The target is a bacterial thioredoxin-like fold domain-containing protein.

Target sequence: MIIKVVGTGCARCAEAENIVTTAVRETGGTATVEKVTDLKEMMLLGIMSTPAVVIDGRVMCAGRVPSGREAREWVAGGAAP

Starting nanobody, numbered sequentially along the chain: DVQLVESGGGLVQPGGSLRLSCAASGFPSDEVVIGWFRQAPGKEREFIGAIDVRSGSTYYAVSEKGRFTISRDNSKNTLYLQMNSLRPEDTAVYYCAAIEGVPRGGGPEPGFYWGQGTLVTVSS

Modelled complex:
Amino acid sequence: MIIKVVGTGCARCAEAENIVTTAVRETGGTATVEKVTDLKEMMLLGIMSTPAVVIDGRVMCAGRVPSGREAREWVAGGAAP
Amino acid sequence: DVQLVESGGGLVQPGGSLRLSCAASGFPSDEVVIGWFRQAPGKEREFIGAIDVRSGSTYYAVSEKGRFTISRDNSKNTLYLQMNSLRPEDTAVYYCAAIEGVPRGGGPEPGFYWGQGTLVTVSS
Repeated sequence: MIIKVVGTGCARCAEAENIVTTAVRETGGTATVEKVTDLKEMMLLGIMSTPAVVIDGRVMCAGRVPSGREAREWVAGGAAP
Repeated sequence: DVQLVESGGGLVQPGGSLRLSCAASGFPSDEVVIGWFRQAPGKEREFIGAIDVRSGSTYYAVSEKGRFTISRDNSKNTLYLQMNSLRPEDTAVYYCAAIEGVPRGGGPEPGFYWGQGTLVTVSS
């Protein structure tokens, strides 16, 4: 499982990254969390708003910070945007 | 102000070709990616391809099979999408879109811009 946190390092983007990282840690998962700041990669992923969370190529949310509950649900293998 | 204006859409026969244009203006720097998306009826908007303004490099969605080519005119204010071997499933609204990098000393997030869209219909 590869989780991409898309953003430029603003406060909302940092919060999204922290929430996702915490969810991975709390579920004991082996998911890899990557930060995406490259404009080309953002558009290649189809992302036109930040922060965004992409799991295994699927956009889970965009233009908002996910809730801790949402992030845990996604990481536990029950992803529904 | 940033503006993206698409043109060139219309009705075309299967197997035909069409070139879409995106007039792009108002960007304060060349830290910009400009590209094309489309949205077919009842489907999610999908990425087609883009150009990195600074480097001039083009790139395309992984699913793209080589029928579409992105280019830019010599003035660098117009982006083109050349579409060849068109099929009925290519019928969609085609959008020009741009991502502008975070300005020096400016806001914390990229700028995101959409054009109004231009309709392409591929039908007999």

All structures and outcomes here are computed predictions, plausible but not confirmed by measurement.

## Trial 1

Q: What does A98→M/E109→L, in CDR3, do to the starting nanobody?

A: Predicted affinity is far lower, so the start remains the working design. Binder A98 only grazes target M43 and M48, while E109 rests against target C10 and forms a salt bridge with R12. Leucine cannot pair charges and methionine may crowd the loop's base, but the variant has no reliable placement to confirm either idea.

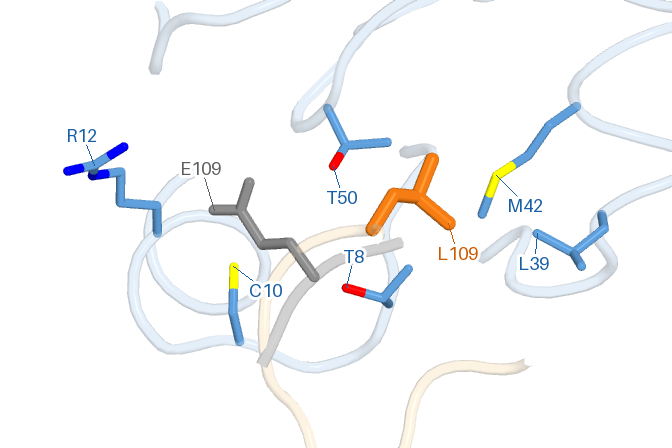
E109→L near target C10 and R12, with the old side chain gray, the new one orange and target residues blue. Each close-up shows one of several predicted models, with close polar atoms joined by dashes; only those that persist from model to model count as bonds in the text.

## Trial 2

Q: How does the binder fare with D52→M/F112→Y?

A: The pair is predicted to be damaging and is dropped. In CDR2, M52 still touches target K40 but lacks aspartate's complementary charge. In CDR3, Y112 keeps phenylalanine's contacts with target M48, S49 and T50, reaches M42 and hydrogen bonds to T50. Binder V33 loses target K40, so losses around that lysine may outweigh the new bonds.

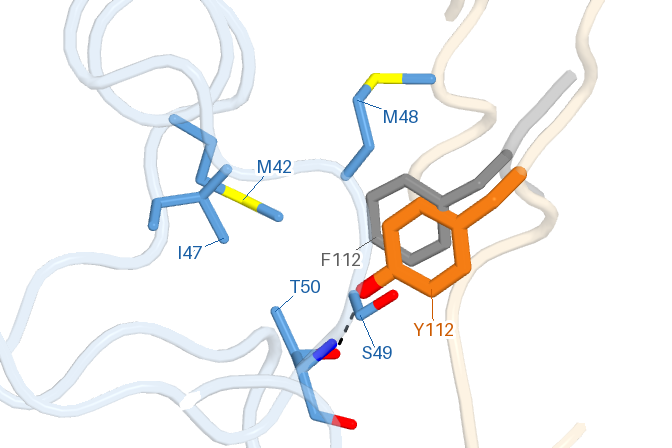
F112→Y beside target M42, M48, S49 and T50.

## Trial 3

Q: What follows from T58→P in CDR2 together with G107→L in CDR3?

A: Predicted affinity is higher, and this becomes the working design. Neither position holds a steady contact with the target before or after, so contacts do not explain the gain. Adding proline and removing glycine both restrict the backbone, which might steady the loops.

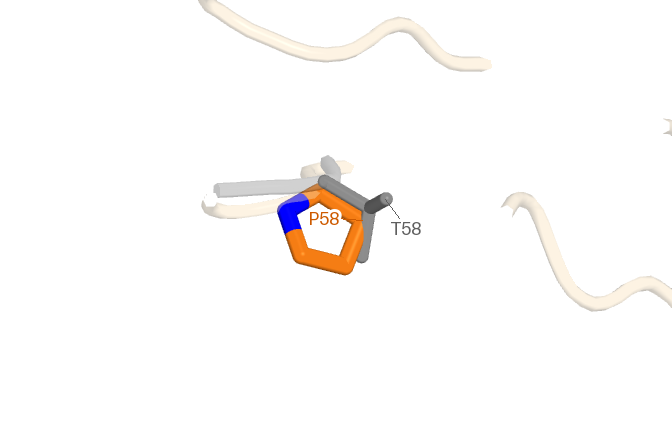
T58→P, with no target residue near enough to be drawn.

## Trial 4

Q: What is the effect of D52→F/I99→L?

A: It is predicted to be severely damaging and is discarded. In the working design, D52 meets target K40, and I99 in CDR3 nestles among target L39, M42, M43 and M48. The variant cannot be placed with confidence. That hydrophobic patch may need isoleucine's particular branching, or an aromatic ring may fit poorly beside the lysine.

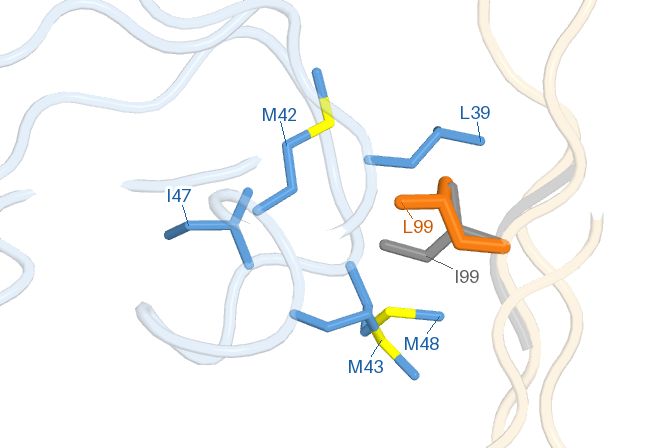
I99→L among target L39, M42, M43 and M48.

## Trial 5

Q: How does I34→M/E109→Q compare with the working design?

A: Predicted affinity is about the same, and neither mutation is kept. In CDR1, M34 brushes target M43 just as isoleucine does. Q109 gives up the salt bridge to target R12 and only skims T8 and C10. Binder A50 gains contact with target M43, and binder P110 with target L39, which may compensate.

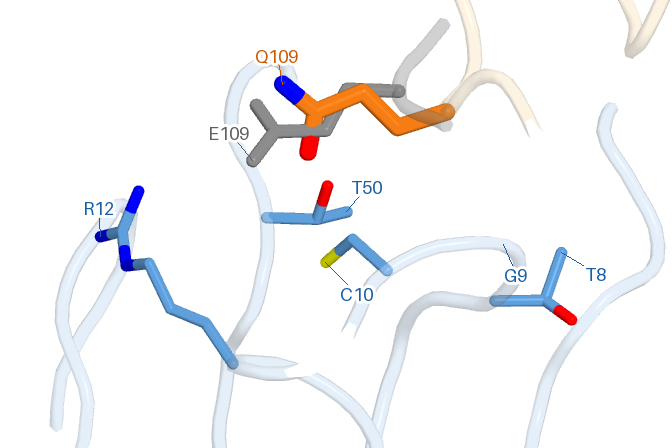
E109→Q near target T8, C10 and R12.

## Trial 6

Q: What happens when CDR3 takes I99→M/F112→L?

A: Predicted affinity falls sharply, and the working design stands. Binder I99 and F112 together cover the target from L39, M42 and M43 across to M48, S49 and T50. No dependable arrangement emerges for their replacements. Both new residues are hydrophobic, suggesting that shape matters at one or both positions.

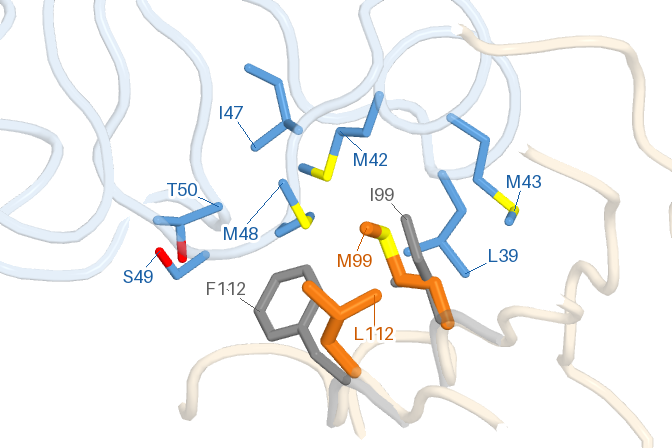
I99→M/F112→L with target L39, M42, M43, M48 and T50.

## Trial 7

Q: What does D52→E/E109→Q change?

A: The pair is predicted to be tolerated, with no clear gain, and is not adopted. The longer E52 keeps contact with target K40 and adds a salt bridge to it. Q109 stays against target C10 but loses the bridge to R12. One charge pair may simply offset the other.

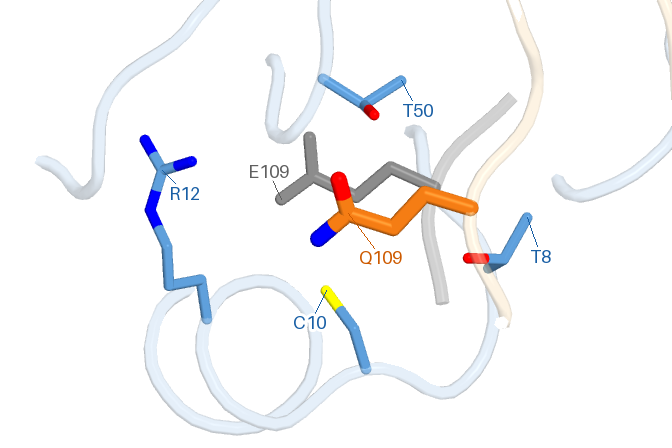
E109→Q alongside target T8, C10, R12 and T50.

## Trial 8

Q: How does CDR1 respond to E31→L/G35→V?

A: The mutations are predicted to be highly damaging and are set aside. Binder E31 lightly touches target L39, and G35 lightly touches target M43. The variant has no trustworthy pose. Glycine's lack of a side chain may leave room that valine fills, though losing the glutamate could also matter.

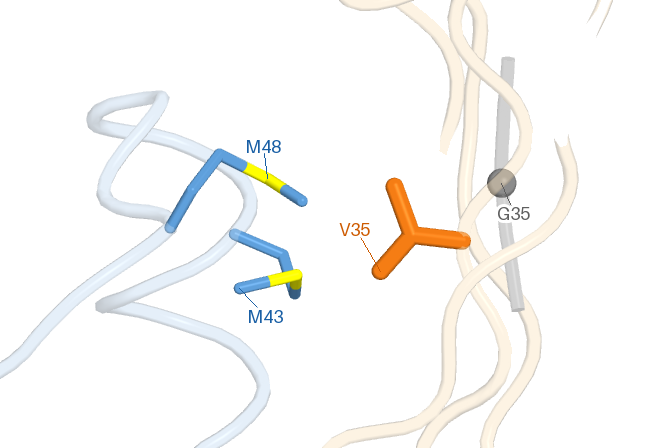
G35→V beside target M43 and M48.

## Trial 9

Q: Where does G101→L/E109→Q leave the binder?

A: Predicted affinity is much lower, so the pair is dropped. Beforehand, G101 in CDR3 grazes target L39 and E109 engages target C10 and R12; afterward, the binder's placement is uncertain. Because E109→Q is tolerated in other pairs, suspicion falls on L101 or the combination.

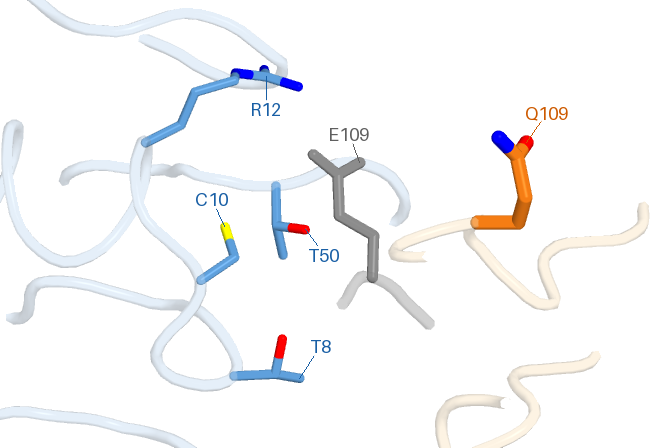
E109→Q with target T8, C10 and R12.

## Trial 10

Q: What comes of D52→E/G101→L?

A: This pair is predicted to be very damaging and is not kept. With no reliable pose, the fate of the contacts with target K40 and L39 is unknown. L101 has now accompanied two otherwise tolerated mutations in large losses, suggesting that this version of CDR3 accommodates it poorly.

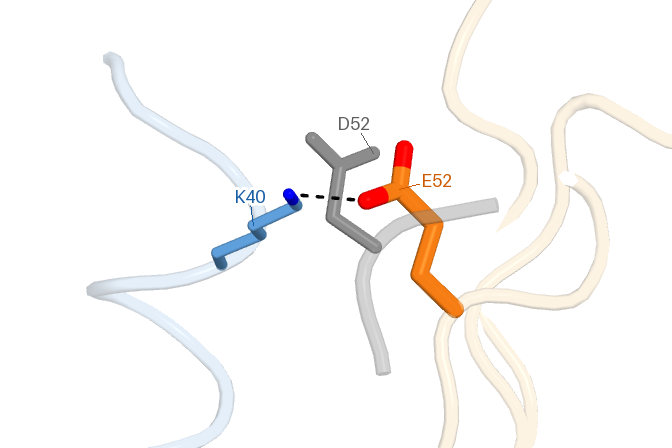
D52→E next to target K40.

## Trial 11

Q: How does P103→I/E109→Q, within CDR3, turn out?

A: Predicted affinity is essentially unchanged, and the working design stays. Neither proline nor isoleucine at binder position 103 steadily meets the target. Q109 trades glutamate's contacts with target C10 and R12 for a faint touch on T8, again suggesting that this salt bridge is dispensable.

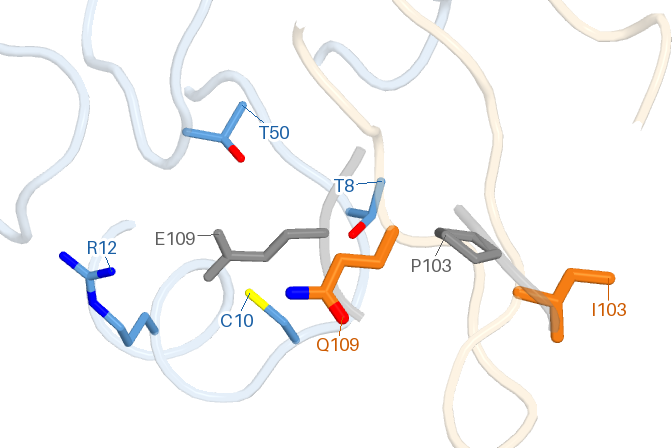
P103→I/E109→Q with target T8, C10 and R12.

## Trial 12

Q: What is predicted for G35→W/E109→T?

A: Far lower affinity is predicted, and both mutations are discarded. Binder G35 lies close to target M43, and E109 meets target C10 and R12, but the variant finds no convincing placement. Tryptophan plausibly overfills the space by the methionine, although a cost from threonine cannot be excluded.

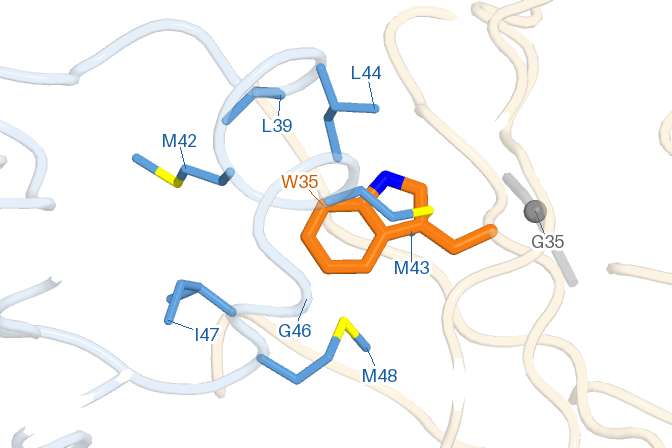
G35→W amid target M42, M43, L44 and M48.

## Trial 13

Q: How does the binder take to G35→F/G101→Y?

A: The change is predicted to be strongly damaging and goes no further. The original glycines just reach target M43 and L39, respectively, and the new contacts cannot be established. Aromatic rings here could obstruct the target helix or distort the binder's loops.

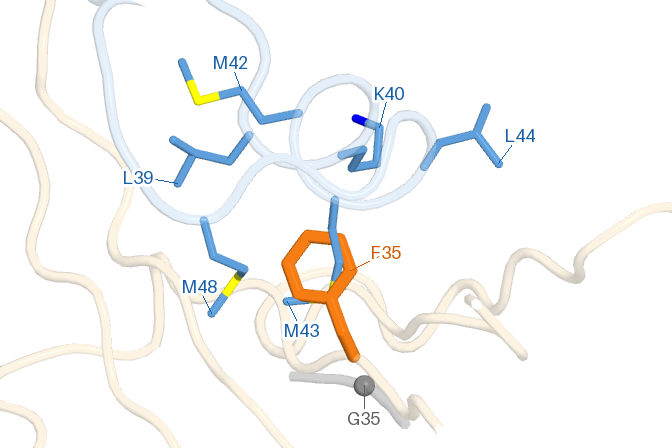
G35→F near target L39, M42, M43 and M48.

## Trial 14

Q: What results from E109→Q/G111→A in CDR3?

A: The pair is predicted to be advantageous and joins the working design. Q109 lies against target G9 instead of C10 and R12, while binder P110 loses target T8. A111, like the glycine it replaces, has no lasting target contact. Since E109→Q brings no gain in earlier pairs, alanine may help by shaping the loop, but it is not tested alone.

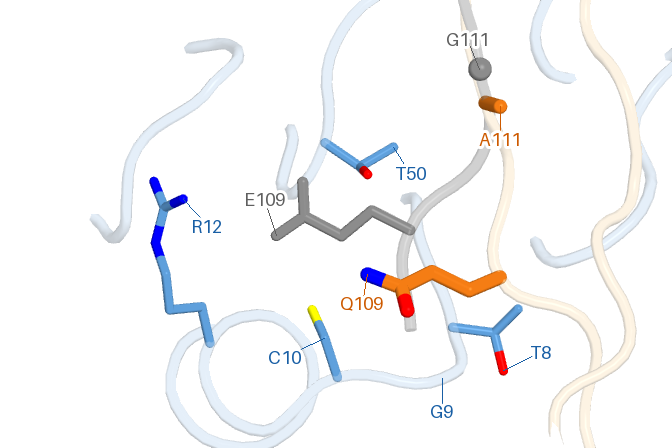
E109→Q/G111→A near target T8, G9, C10 and R12.

## Trial 15

Q: What does F112→Q/Y113→G do at the end of CDR3?

A: Predicted affinity drops steeply, and the pair is rejected. Binder F112 lies along target M48, S49 and T50, with Y113 at the fringe of target M48. The variant lacks a credible pose. Removing both rings probably strips hydrophobic cover from this target loop and may loosen CDR3.

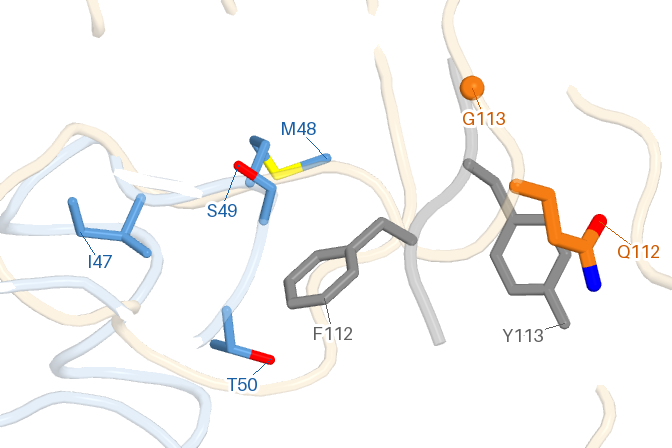
F112→Q/Y113→G beside target M48, S49 and T50.

## Trial 16

Q: How does V33→F/E100→M, spanning CDR1 and CDR3, fare?

A: It is predicted to be tolerated, without clear benefit, and is not carried forward. F33 retains valine's contacts with target L39 and K40 but loses M43. M100, like glutamate, only skims target L39. Binder D52 loses target K40, Y59 loses its hydrogen bond to that lysine's backbone, and A97 loses target M48. The contacts do not explain why these losses cost so little.

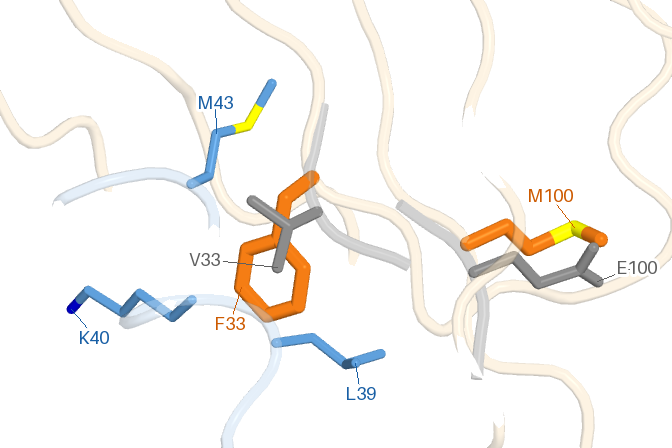
V33→F/E100→M with target L39, K40 and M43.

## Trial 17

Q: What is the outcome of P28→V/G101→L?

A: Predicted affinity is higher, and both mutations enter the working design. Position 28 in CDR1 has no steady target contact either way. L101 now sits against target L39, which glycine only grazes, and binder D52 gains a salt bridge with target K40.

Pairing two leucines makes chemical sense, yet the same mutation features in the losses of trials 9 and 10. V28 or the recently acquired A111 may let the loop accommodate it; these trials cannot tell which.

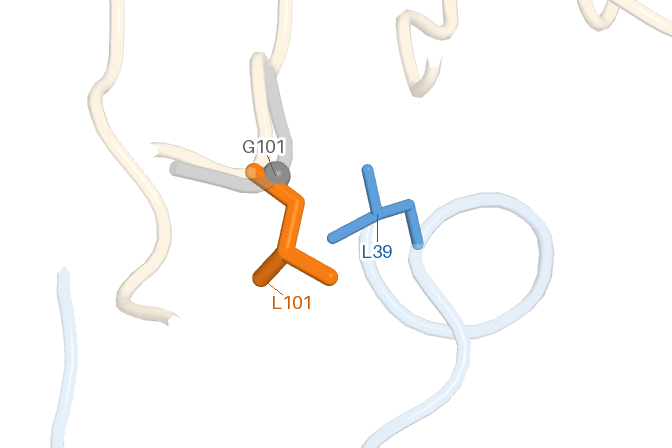
G101→L beside target L39.

## Trial 18

Q: What happens with E31→T/G35→L in CDR1?

A: The pair is predicted to be severely damaging and is left out. The light contacts of binder E31 with target L39 and G35 with target M43 give way to an uncertain placement. Every replacement of G35 accompanies a large loss, which points to crowding, although each comes with another mutation.

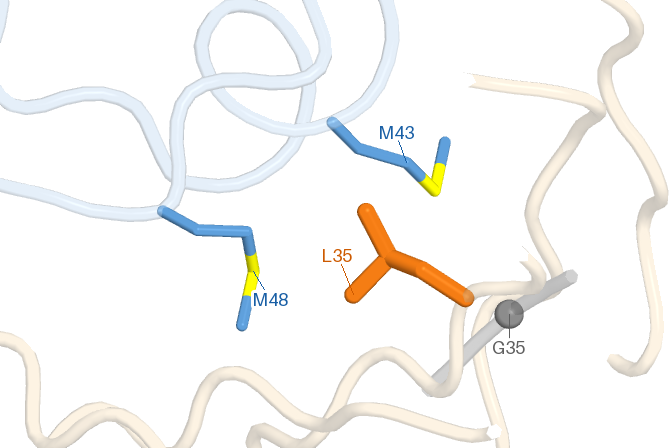
G35→L next to target M43 and M48.

## The resulting design

The best design comes from trial 17 and carries P28→V/T58→P/G101→L/G107→L/E109→Q/G111→A. Its predicted affinity is far higher than that of the start, and its interface is modelled with confidence.

Final sequence: DVQLVESGGGLVQPGGSLRLSCAASGFVSDEVVIGWFRQAPGKEREFIGAIDVRSGSPYYAVSEKGRFTISRDNSKNTLYLQMNSLRPEDTAVYYCAAIELVPRGGLPQPAFYWGQGTLVTVSS

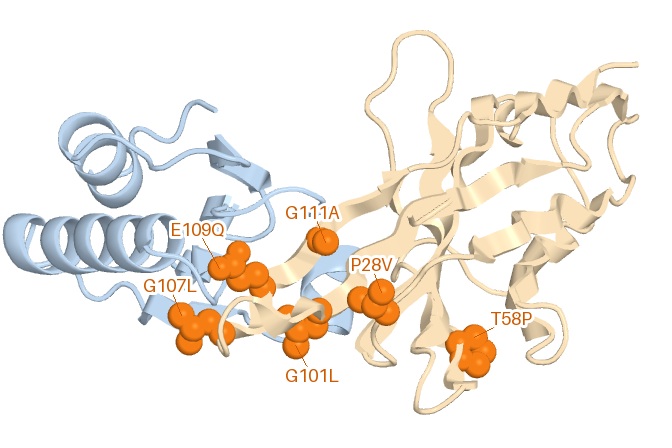
The whole final complex, with the target pale blue, the binder pale orange and side chains that differ from the start as orange spheres.

## What this target wants

The predictions favor closely fitted hydrophobic cover for target L39, M42, M43 and L44 on the helix and M48 in the following loop. Binder I99 sits at the center, supported by V33, A97, P110 and the framework aromatics F37, F47 and W114, while F112 spans target M48 to T50. Leucine at binder position 101 extends the cover on target L39, but is favored only in the design that also has V28 and A111.

At the polar edges, the predictions favor an acidic residue at binder position 52 beside target K40, with binder Y59 hydrogen bonding to that lysine's backbone. Position 109 need not be charged: in the final design, its glutamine hydrogen bonds to the backbone of target G9. Loop residues without steady target contact when introduced (V28, P58, L107 and A111) accompany the gains, perhaps by adjusting loop shape.

The predictions disfavor adding a bulky side chain at binder G35, replacing I99 or F112 even with similar residues, and putting a hydrophobic residue at position 52. Each of these cautions is inferred from paired mutations, and the one at G35 has the most support.